Q: What chemical problem does this site pose for a binder?

A: The target is the C-terminal domain-containing protein of the EthR type, an HTH-type transcriptional regulator from Mycobacteriaceae. Its site is a helical surface where acidic and basic side chains crowd around a few nonpolar ones, so a binder must pair charges of both signs while finding something to pack against. Every structure and outcome here is a computed prediction, untested by experiment.

Q: The target sequence is: MARSAFYTCFPNKSGLLIALTAEATDELFAASERWITAGSGIDGSELERTIMGSFAVLRAQPAVLRAYAEVAAYDPDIAGFWAKRMDRTAEILADVIARARETGAVRPTIDPVLAADFIVWGGERLMSRHVATSPIERDADCARKLARAITAMLYVDSRPS

The starting nanobody is: QVQLQESGGGLVQAGGSLTLSCAVSGLTFSSYTMGWFRQAPGKEREFVAAISGSGDSTYYTDSVKGRFTISRDNAKNTVFLQMNSLKPEDTAVYYCAAASNLYGRYVSRERFYDYWGQGTQVTVSS

This is the structural model for those sequences.
Amino acid sequence: MARSAFYTCFPNKSGLLIALTAEATDELFAASERWITAGSGIDGSELERTIMGSFAVLRAQPAVLRAYAEVAAYDPDIAGFWAKRMDRTAEILADVIARARETGAVRPTIDPVLAADFIVWGGERLMSRHVATSPIERDADCARKLARAITAMLYVDSRPS
Amino acid sequence: QVQLQESGGGLVQAGGSLTLSCAVSGLTFSSYTMGWFRQAPGKEREFVAAISGSGDSTYYTDSVKGRFTISRDNAKNTVFLQMNSLKPEDTAVYYCAAASNLYGRYVSRERFYDYWGQGTQVTVSS
């Protein structure tokens, strides 16, 4: 009762699906923005909490997210919605990385745009796969490991030795 | 369907005032930052002003600070731009736009806006 039933009931309601998807995912992007723009540099503990929150969002409304993915294959207005939000988050992160590189906190050889794309798009893919394949009891360990990996990639002096 | 409809444009003499309005439907208005952009002939569209969903935060480009005031009425789903001390260089098509409240100060960048009106012409004569 998935794709065809949805289209039968709501054939011209792409705006509604975008609104439902936005409601389902707004906190994920808001938490990411708060972590990215906190102004004190990239805090591993804040990142870990942001990832934990992202797992909760991805687990909360799987039917909405699945419906979005199915319609996005066929509707150009739908297809770009997620990508725009991801790209905007990456743009904000790239600005923060560039400033941290200017201060010497981030390695001078890091390309801020590529690093931001890797973290945002790569992280989304990894988190999505984790949620799809692992029980909620594994979320904390995954979030901690992912936060540590991102921090180690960016900063000159990886703290835990 | 999301719709943004600007009104209030027109011809006004330098030093004059004009109030633009933008009526918004099809979205949860208080969840969106509302912005005004303008495009003069032959120029790129530029940021003018924005106001957060709650109305607590406002942003202005330097050339309009002190002359323009953005405000919103969440009960009427309407955003306003009060333009005072108008100059010929303010002549442009003015666009209303909506962005998620997620982006903070990045709402000065037009690529962060999801929905756009069709624009209203403001012409300031000498």

How do they meet?

A: Through the binder's CDR3, where all the swaps lie; numbering is sequential, not an antibody scheme. Binder Leu102, Tyr103, Tyr106 and Phe112 pack against the helices, while Arg109, Arg111 and Asp114 form salt bridges. This design is the initial reference.

Q: Trial 1 is p.Tyr106Asn. What happens?

A: Predicted binding weakens sharply. Tyr106 packs on target Ile92 and hydrogen-bonds to Asp95. Asparagine is polar but probably too short to do both, and no reliable pose emerges.

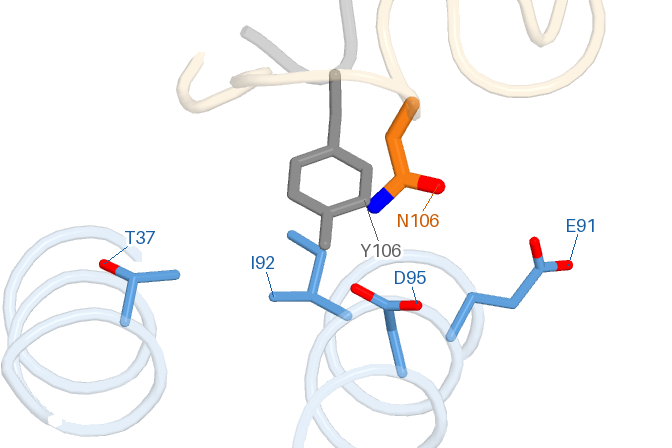
The p.Tyr106Asn swap near target Ile92 and Asp95, with the old side chain gray, the new one orange and target residues blue. The close-ups each come from a single predicted structure, whose polar contacts are dashed; a bond that most other predictions lack is treated as absent in the text.

Q: What about trial 2, p.Arg111Pro with p.Phe112Leu?

A: The pair is predicted to weaken binding greatly. Arg111 forms a salt bridge to target Glu91 and a backbone hydrogen bond to Arg88, while Phe112 rests on Arg88, Glu91 and Ile92. Proline removes the charge and constrains the backbone, and leucine offers less surface. Either could leave the complex as uncertain as it is.

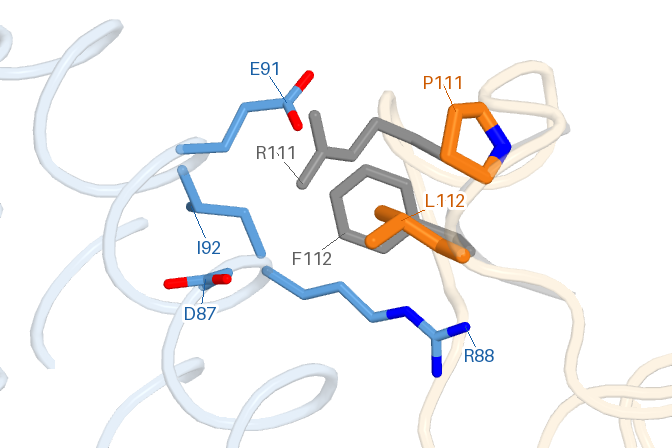
The p.Arg111Pro and p.Phe112Leu swaps, laid onto the earlier pose beside target Arg88, Glu91 and Ile92.

Q: And trial 3, p.Ser100Tyr?

A: It is predicted to strengthen binding greatly. Serine only grazes target Arg85. Tyrosine packs on Asp26, Glu27 and Ala30, hydrogen-bonds to Glu27, and reaches Arg88 through its backbone, apparently filling unused space. The pose shifts: binder Leu102 leaves target Phe29 and Ala30 for Arg88, Tyr103 moves from Arg88 to Arg34, and Asn101 and Tyr113 gain contacts. This becomes the reference.

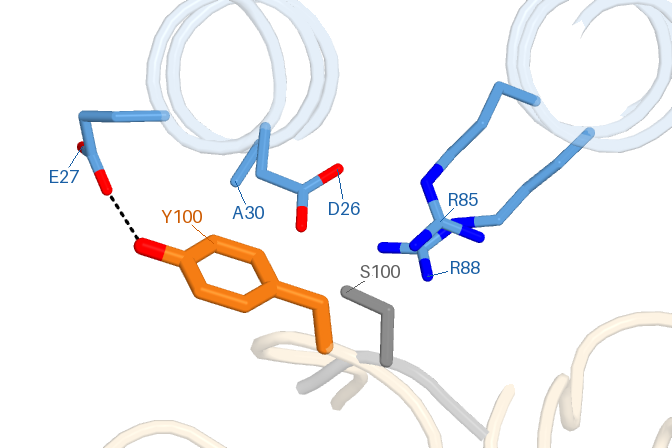
The p.Ser100Tyr swap with target Asp26, Glu27, Ala30, Arg85 and Arg88.

Q: How does p.Tyr106Gly fare in trial 4?

A: Binding is expected to be much weaker. Tyr106 now touches target Thr37 as well as Ile92 and Asp95. Glycine has no side chain to offer them, and the binder finds no convincing placement.

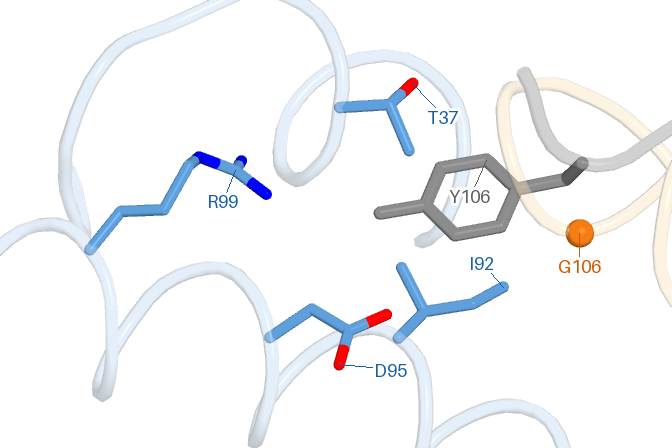
The p.Tyr106Gly swap near target Thr37, Ile92 and Asp95.

Q: Trial 5 combines p.Leu102Val and p.Tyr106Phe. What follows?

A: A large predicted loss of binding. Valine still packs on target Arg88 and phenylalanine on Ile92, but the Asp95 hydrogen bond and Thr37 contact disappear. The pose shifts, and binder Tyr100 trades its hydrogen bond with Glu27 for one with Asp26. The missing hydroxyl may matter, though valine could share responsibility.

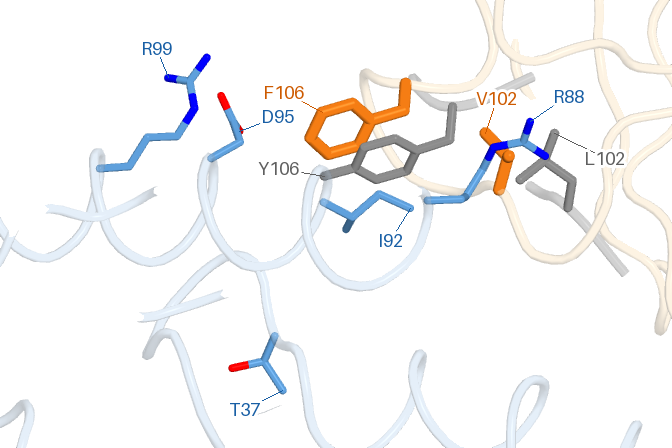
The p.Leu102Val and p.Tyr106Phe swaps with target Arg88, Ile92 and Asp95.

Q: What of trial 6, p.Leu102Gln with p.Tyr103Arg?

A: Together they are predicted to weaken binding severely. Leu102 lies on target Arg88, while Tyr103 packs on Arg34 and hydrogen-bonds to its backbone and to Thr37. With both replaced by more polar residues, the pose is too uncertain to interpret.

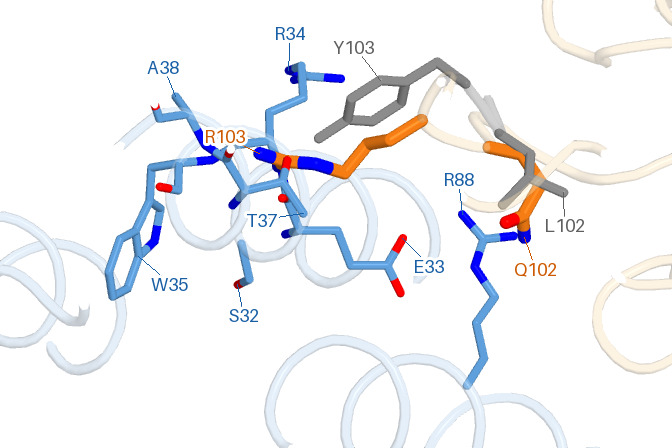
The p.Leu102Gln and p.Tyr103Arg swaps, laid onto the earlier pose near target Arg34, Thr37 and Arg88.

Q: And p.Tyr103Arg alone, in trial 7?

A: Predicted binding is essentially unchanged, so the reference stays. Arginine gives up the tyrosine's contacts and sits near the like charge of target Arg34, and the contacts do not explain why this is tolerated. It does suggest that glutamine at 102 drives the previous loss.

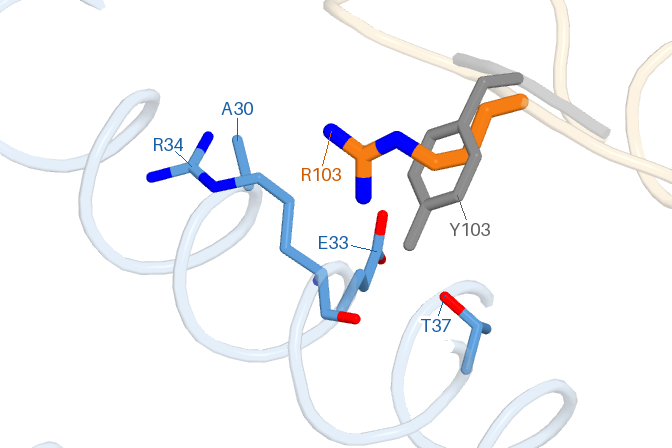
The p.Tyr103Arg swap beside target Arg34 and Thr37.

Q: Trial 8 pairs p.Tyr103Trp with p.Arg111Glu. What is the result?

A: The prediction is much weaker binding. Tryptophan packs on target Arg34 and Thr37 without tyrosine's hydrogen bonds. Glu111 faces target Glu91, turning a salt bridge into likely repulsion, and binder Arg105 replaces Arg109 in pairing with Asp95. The charge reversal is the likelier cause, though it is not isolated.

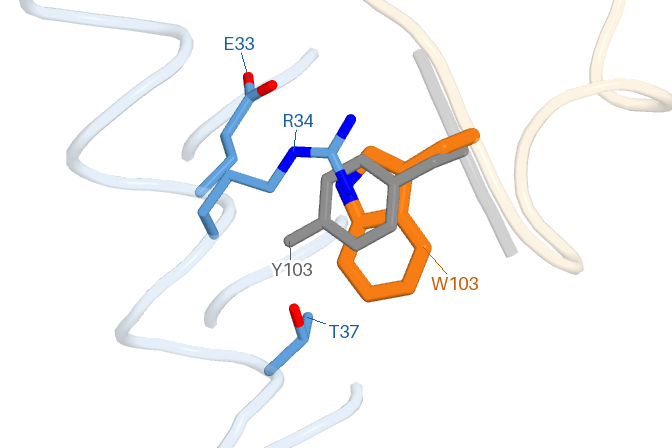
The p.Tyr103Trp swap beside target Glu33, Arg34 and Thr37.

Q: What do p.Tyr103Asn and p.Tyr106Arg do in trial 9?

A: They are predicted to weaken binding markedly, leaving no dependable pose. Both rings go, one from target Arg34 and one from Ile92. Arginine could in principle pair with Asp95, but may be a poor substitute for flat aromatic packing. Earlier trials make position 106 the stronger suspect.

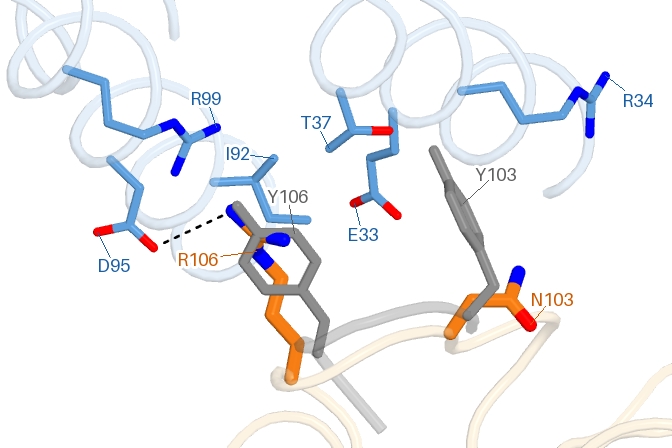
The p.Tyr103Asn and p.Tyr106Arg swaps near target Arg34, Ile92 and Asp95.

Q: And trial 10, p.Leu102Ala?

A: Modelled binding falls steeply, and the binder's placement becomes unclear. Leucine probably covers the hydrocarbon stretch of target Arg88, which alanine's methyl group can hardly do.

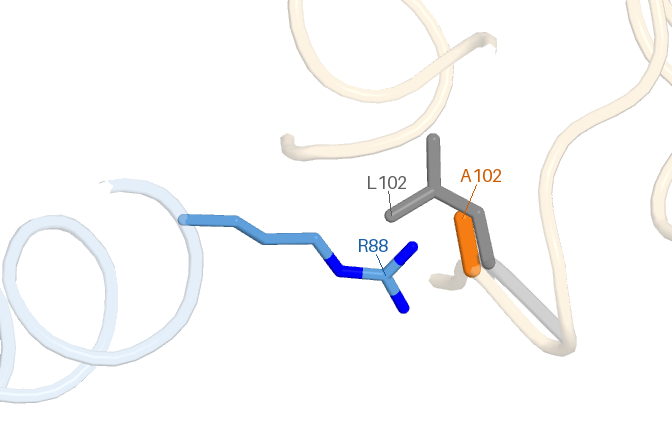
The p.Leu102Ala swap next to target Arg88.

Q: How about p.Tyr100Arg in trial 11?

A: This swap is predicted to weaken binding, though less drastically. Arginine keeps the backbone bond to target Arg88, touches Ala22 and forms a salt bridge with Asp26, but abandons Glu27 and Ala30. Binder Asp114 also switches from target Arg85 to Lys84. The new charge pairs apparently cannot replace the ring's fit.

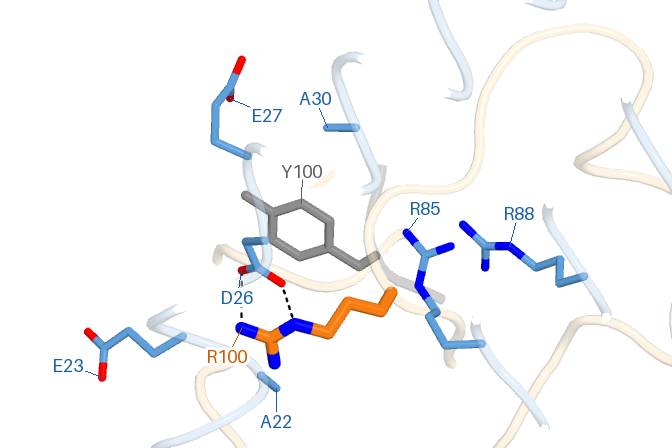
The p.Tyr100Arg swap with target Ala22, Asp26, Glu27 and Ala30.

Q: What comes of trial 12, p.Tyr113Asp?

A: Far weaker predicted binding, with no settled pose. Tyr113 bonds to target Lys84 through its backbone, which aspartate also has, so the contacts do not explain this. The ring may support the loop's shape.

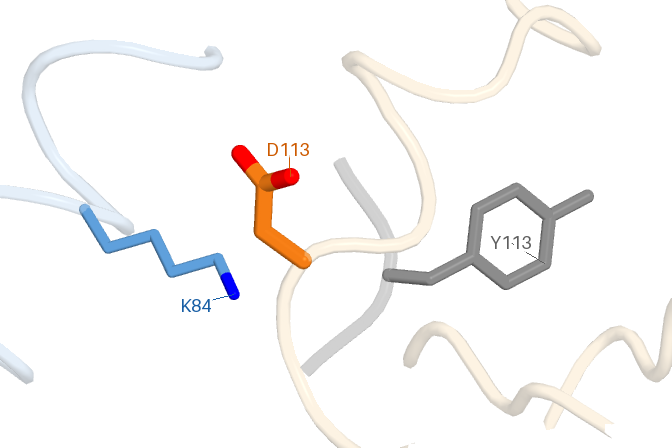
The p.Tyr113Asp swap, laid onto the earlier pose beside target Lys84.

Q: Trial 13 brings p.Ala99Asn and p.Arg105Lys. What then?

A: Binding is predicted to weaken considerably, and the pose is unresolved. Binder Ala99 only brushes target Arg88, and binder Arg105 sits near the like charge of target Arg99. Neither contact accounts for the loss, although asparagine might crowd the loop.

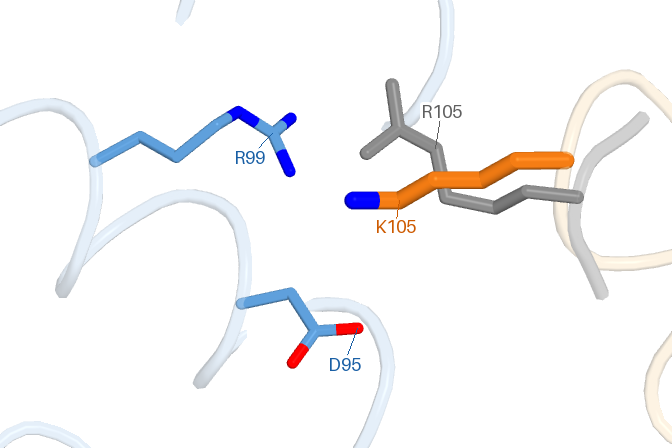
The p.Arg105Lys swap near target Asp95 and Arg99.

Q: And p.Arg109Phe, in trial 14?

A: Expected binding drops a long way. Arg109 bridges target Glu91 and Asp95, whereas phenylalanine holds no lasting contact. New salt bridges, from binder Arg105 to Asp95 and Asp114 to Lys84, seem unable to compensate.

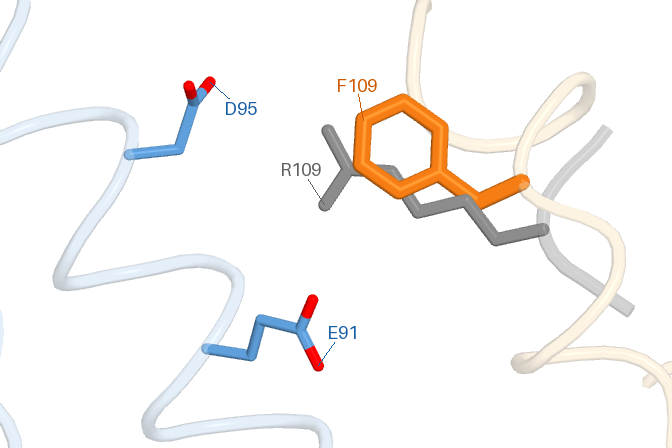
The p.Arg109Phe swap with target Glu91 and Asp95.

Q: What happens with p.Tyr100Lys and p.Arg105Tyr in trial 15?

A: The combination is predicted to weaken binding heavily, and no trustworthy pose remains. Tyrosine at 105 removes a like charge near target Arg99, but lysine at 100 sacrifices the ring against Asp26, Glu27 and Ala30. That echoes trial 11, although either swap could contribute.

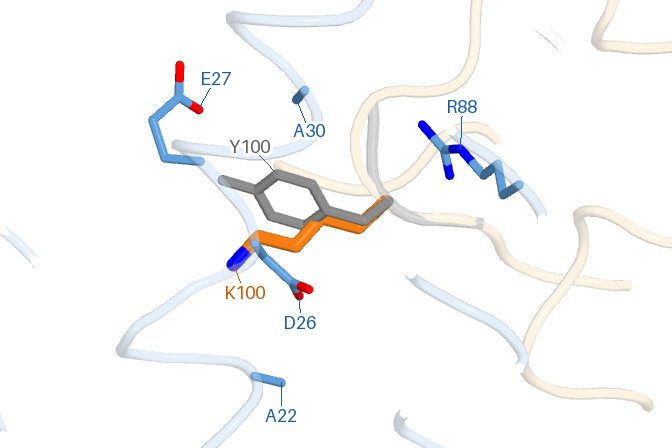
The p.Tyr100Lys swap, laid onto the earlier pose near target Asp26, Glu27 and Ala30.

Q: Trial 16 joins p.Asn101Ser and p.Tyr103Arg. How does it fare?

A: It is predicted to strengthen binding, and becomes the reference. Asn101 packs on target Ala30, whereas serine only skims Ala30, Arg34 and Arg88. Arg103 gives up tyrosine's contacts and makes no steady ones. Since p.Tyr103Arg alone changes little, the gain probably involves serine, by itself or in combination. The contacts do not show why.

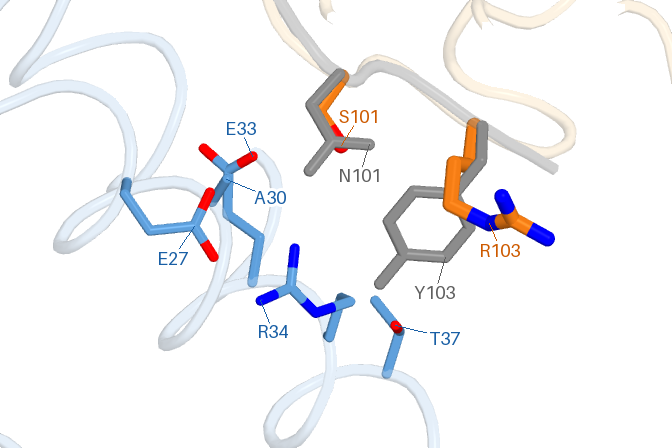
The p.Asn101Ser and p.Tyr103Arg swaps near target Ala30, Arg34 and Thr37.

Q: And trial 17, p.Leu102Glu with p.Tyr115Val?

A: Predicted binding is greatly weakened, without a credible pose. Glutamate might pair with target Arg88, but it replaces leucine's nonpolar packing there. Tyr115 has only slight contact with Arg85, so position 102 seems the likelier cause, though valine could disturb the loop.

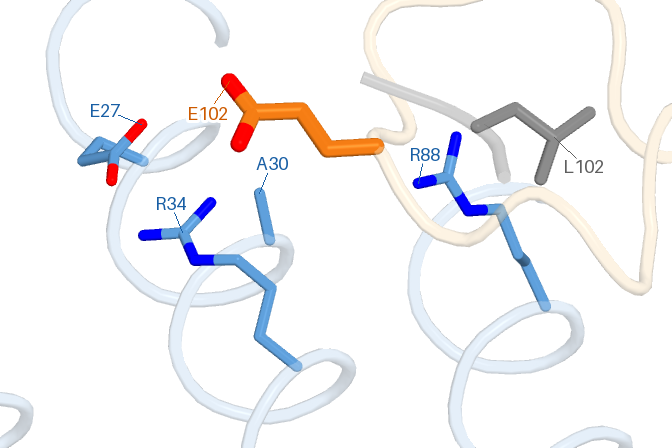
The p.Leu102Glu swap, laid onto the earlier pose near target Arg34 and Arg88.

Q: What about trial 18, p.Phe112Met with p.Asp114Gln?

A: These are predicted to weaken binding substantially. Flexible methionine replaces the ring on target Arg88, Glu91 and Ile92, and neutral glutamine cannot keep the salt bridge to Arg85. The pose is uncertain, and the two effects cannot be separated.

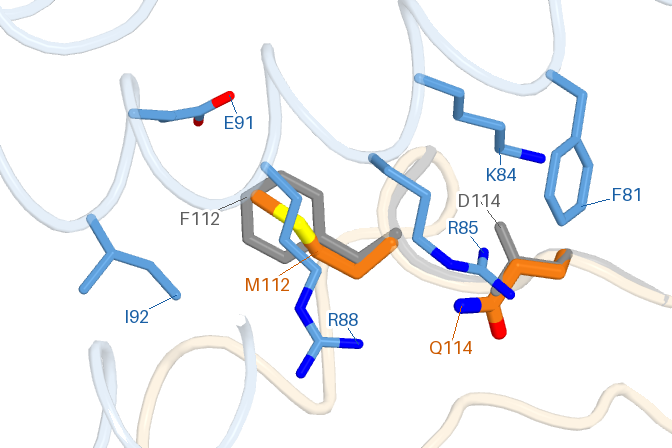
The p.Phe112Met and p.Asp114Gln swaps, laid onto the earlier pose near target Arg85, Arg88 and Ile92.

Q: Which design is best overall?

A: The one from trial 16, carrying p.Ser100Tyr, p.Asn101Ser and p.Tyr103Arg. It is predicted to bind far more strongly than the start, with moderate confidence in its interface, which includes a hydrogen bond from CDR1 Tyr32 to target Asp26.

Its sequence is: QVQLQESGGGLVQAGGSLTLSCAVSGLTFSSYTMGWFRQAPGKEREFVAAISGSGDSTYYTDSVKGRFTISRDNAKNTVFLQMNSLKPEDTAVYYCAAAYSLRGRYVSRERFYDYWGQGTQVTVSS

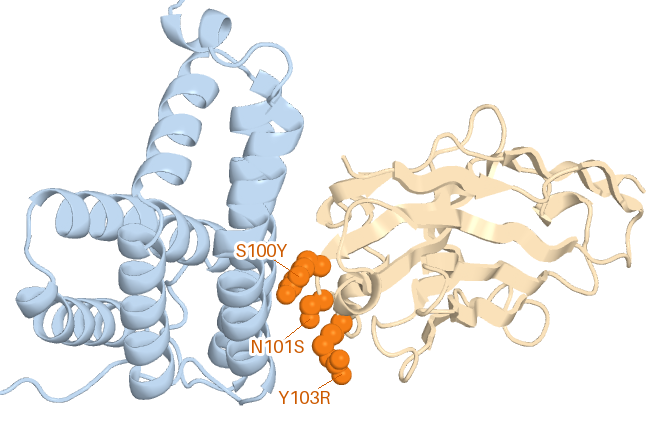
The whole final complex, with the target pale blue, the binder pale orange and side chains that differ from the start as orange spheres.

Q: What does this target want from a binder?

A: The predictions favor tyrosine at binder position 100, against target Asp26, Glu27 and Ala30, and at 106, reaching Ile92 and Asp95. They favor leucine at 102 on Arg88, arginine at 109 for Glu91 and Asp95, and keeping Tyr113. Arg111, Phe112 and Asp114 also look worth keeping, though they change only in paired swaps. Position 103 accepts tyrosine or arginine, and serine at 101 is favored alongside that arginine.

The predictions argue against shrinking the packing residues, trading them for charges merely because an opposite charge is nearby, or placing an acid opposite target Glu91.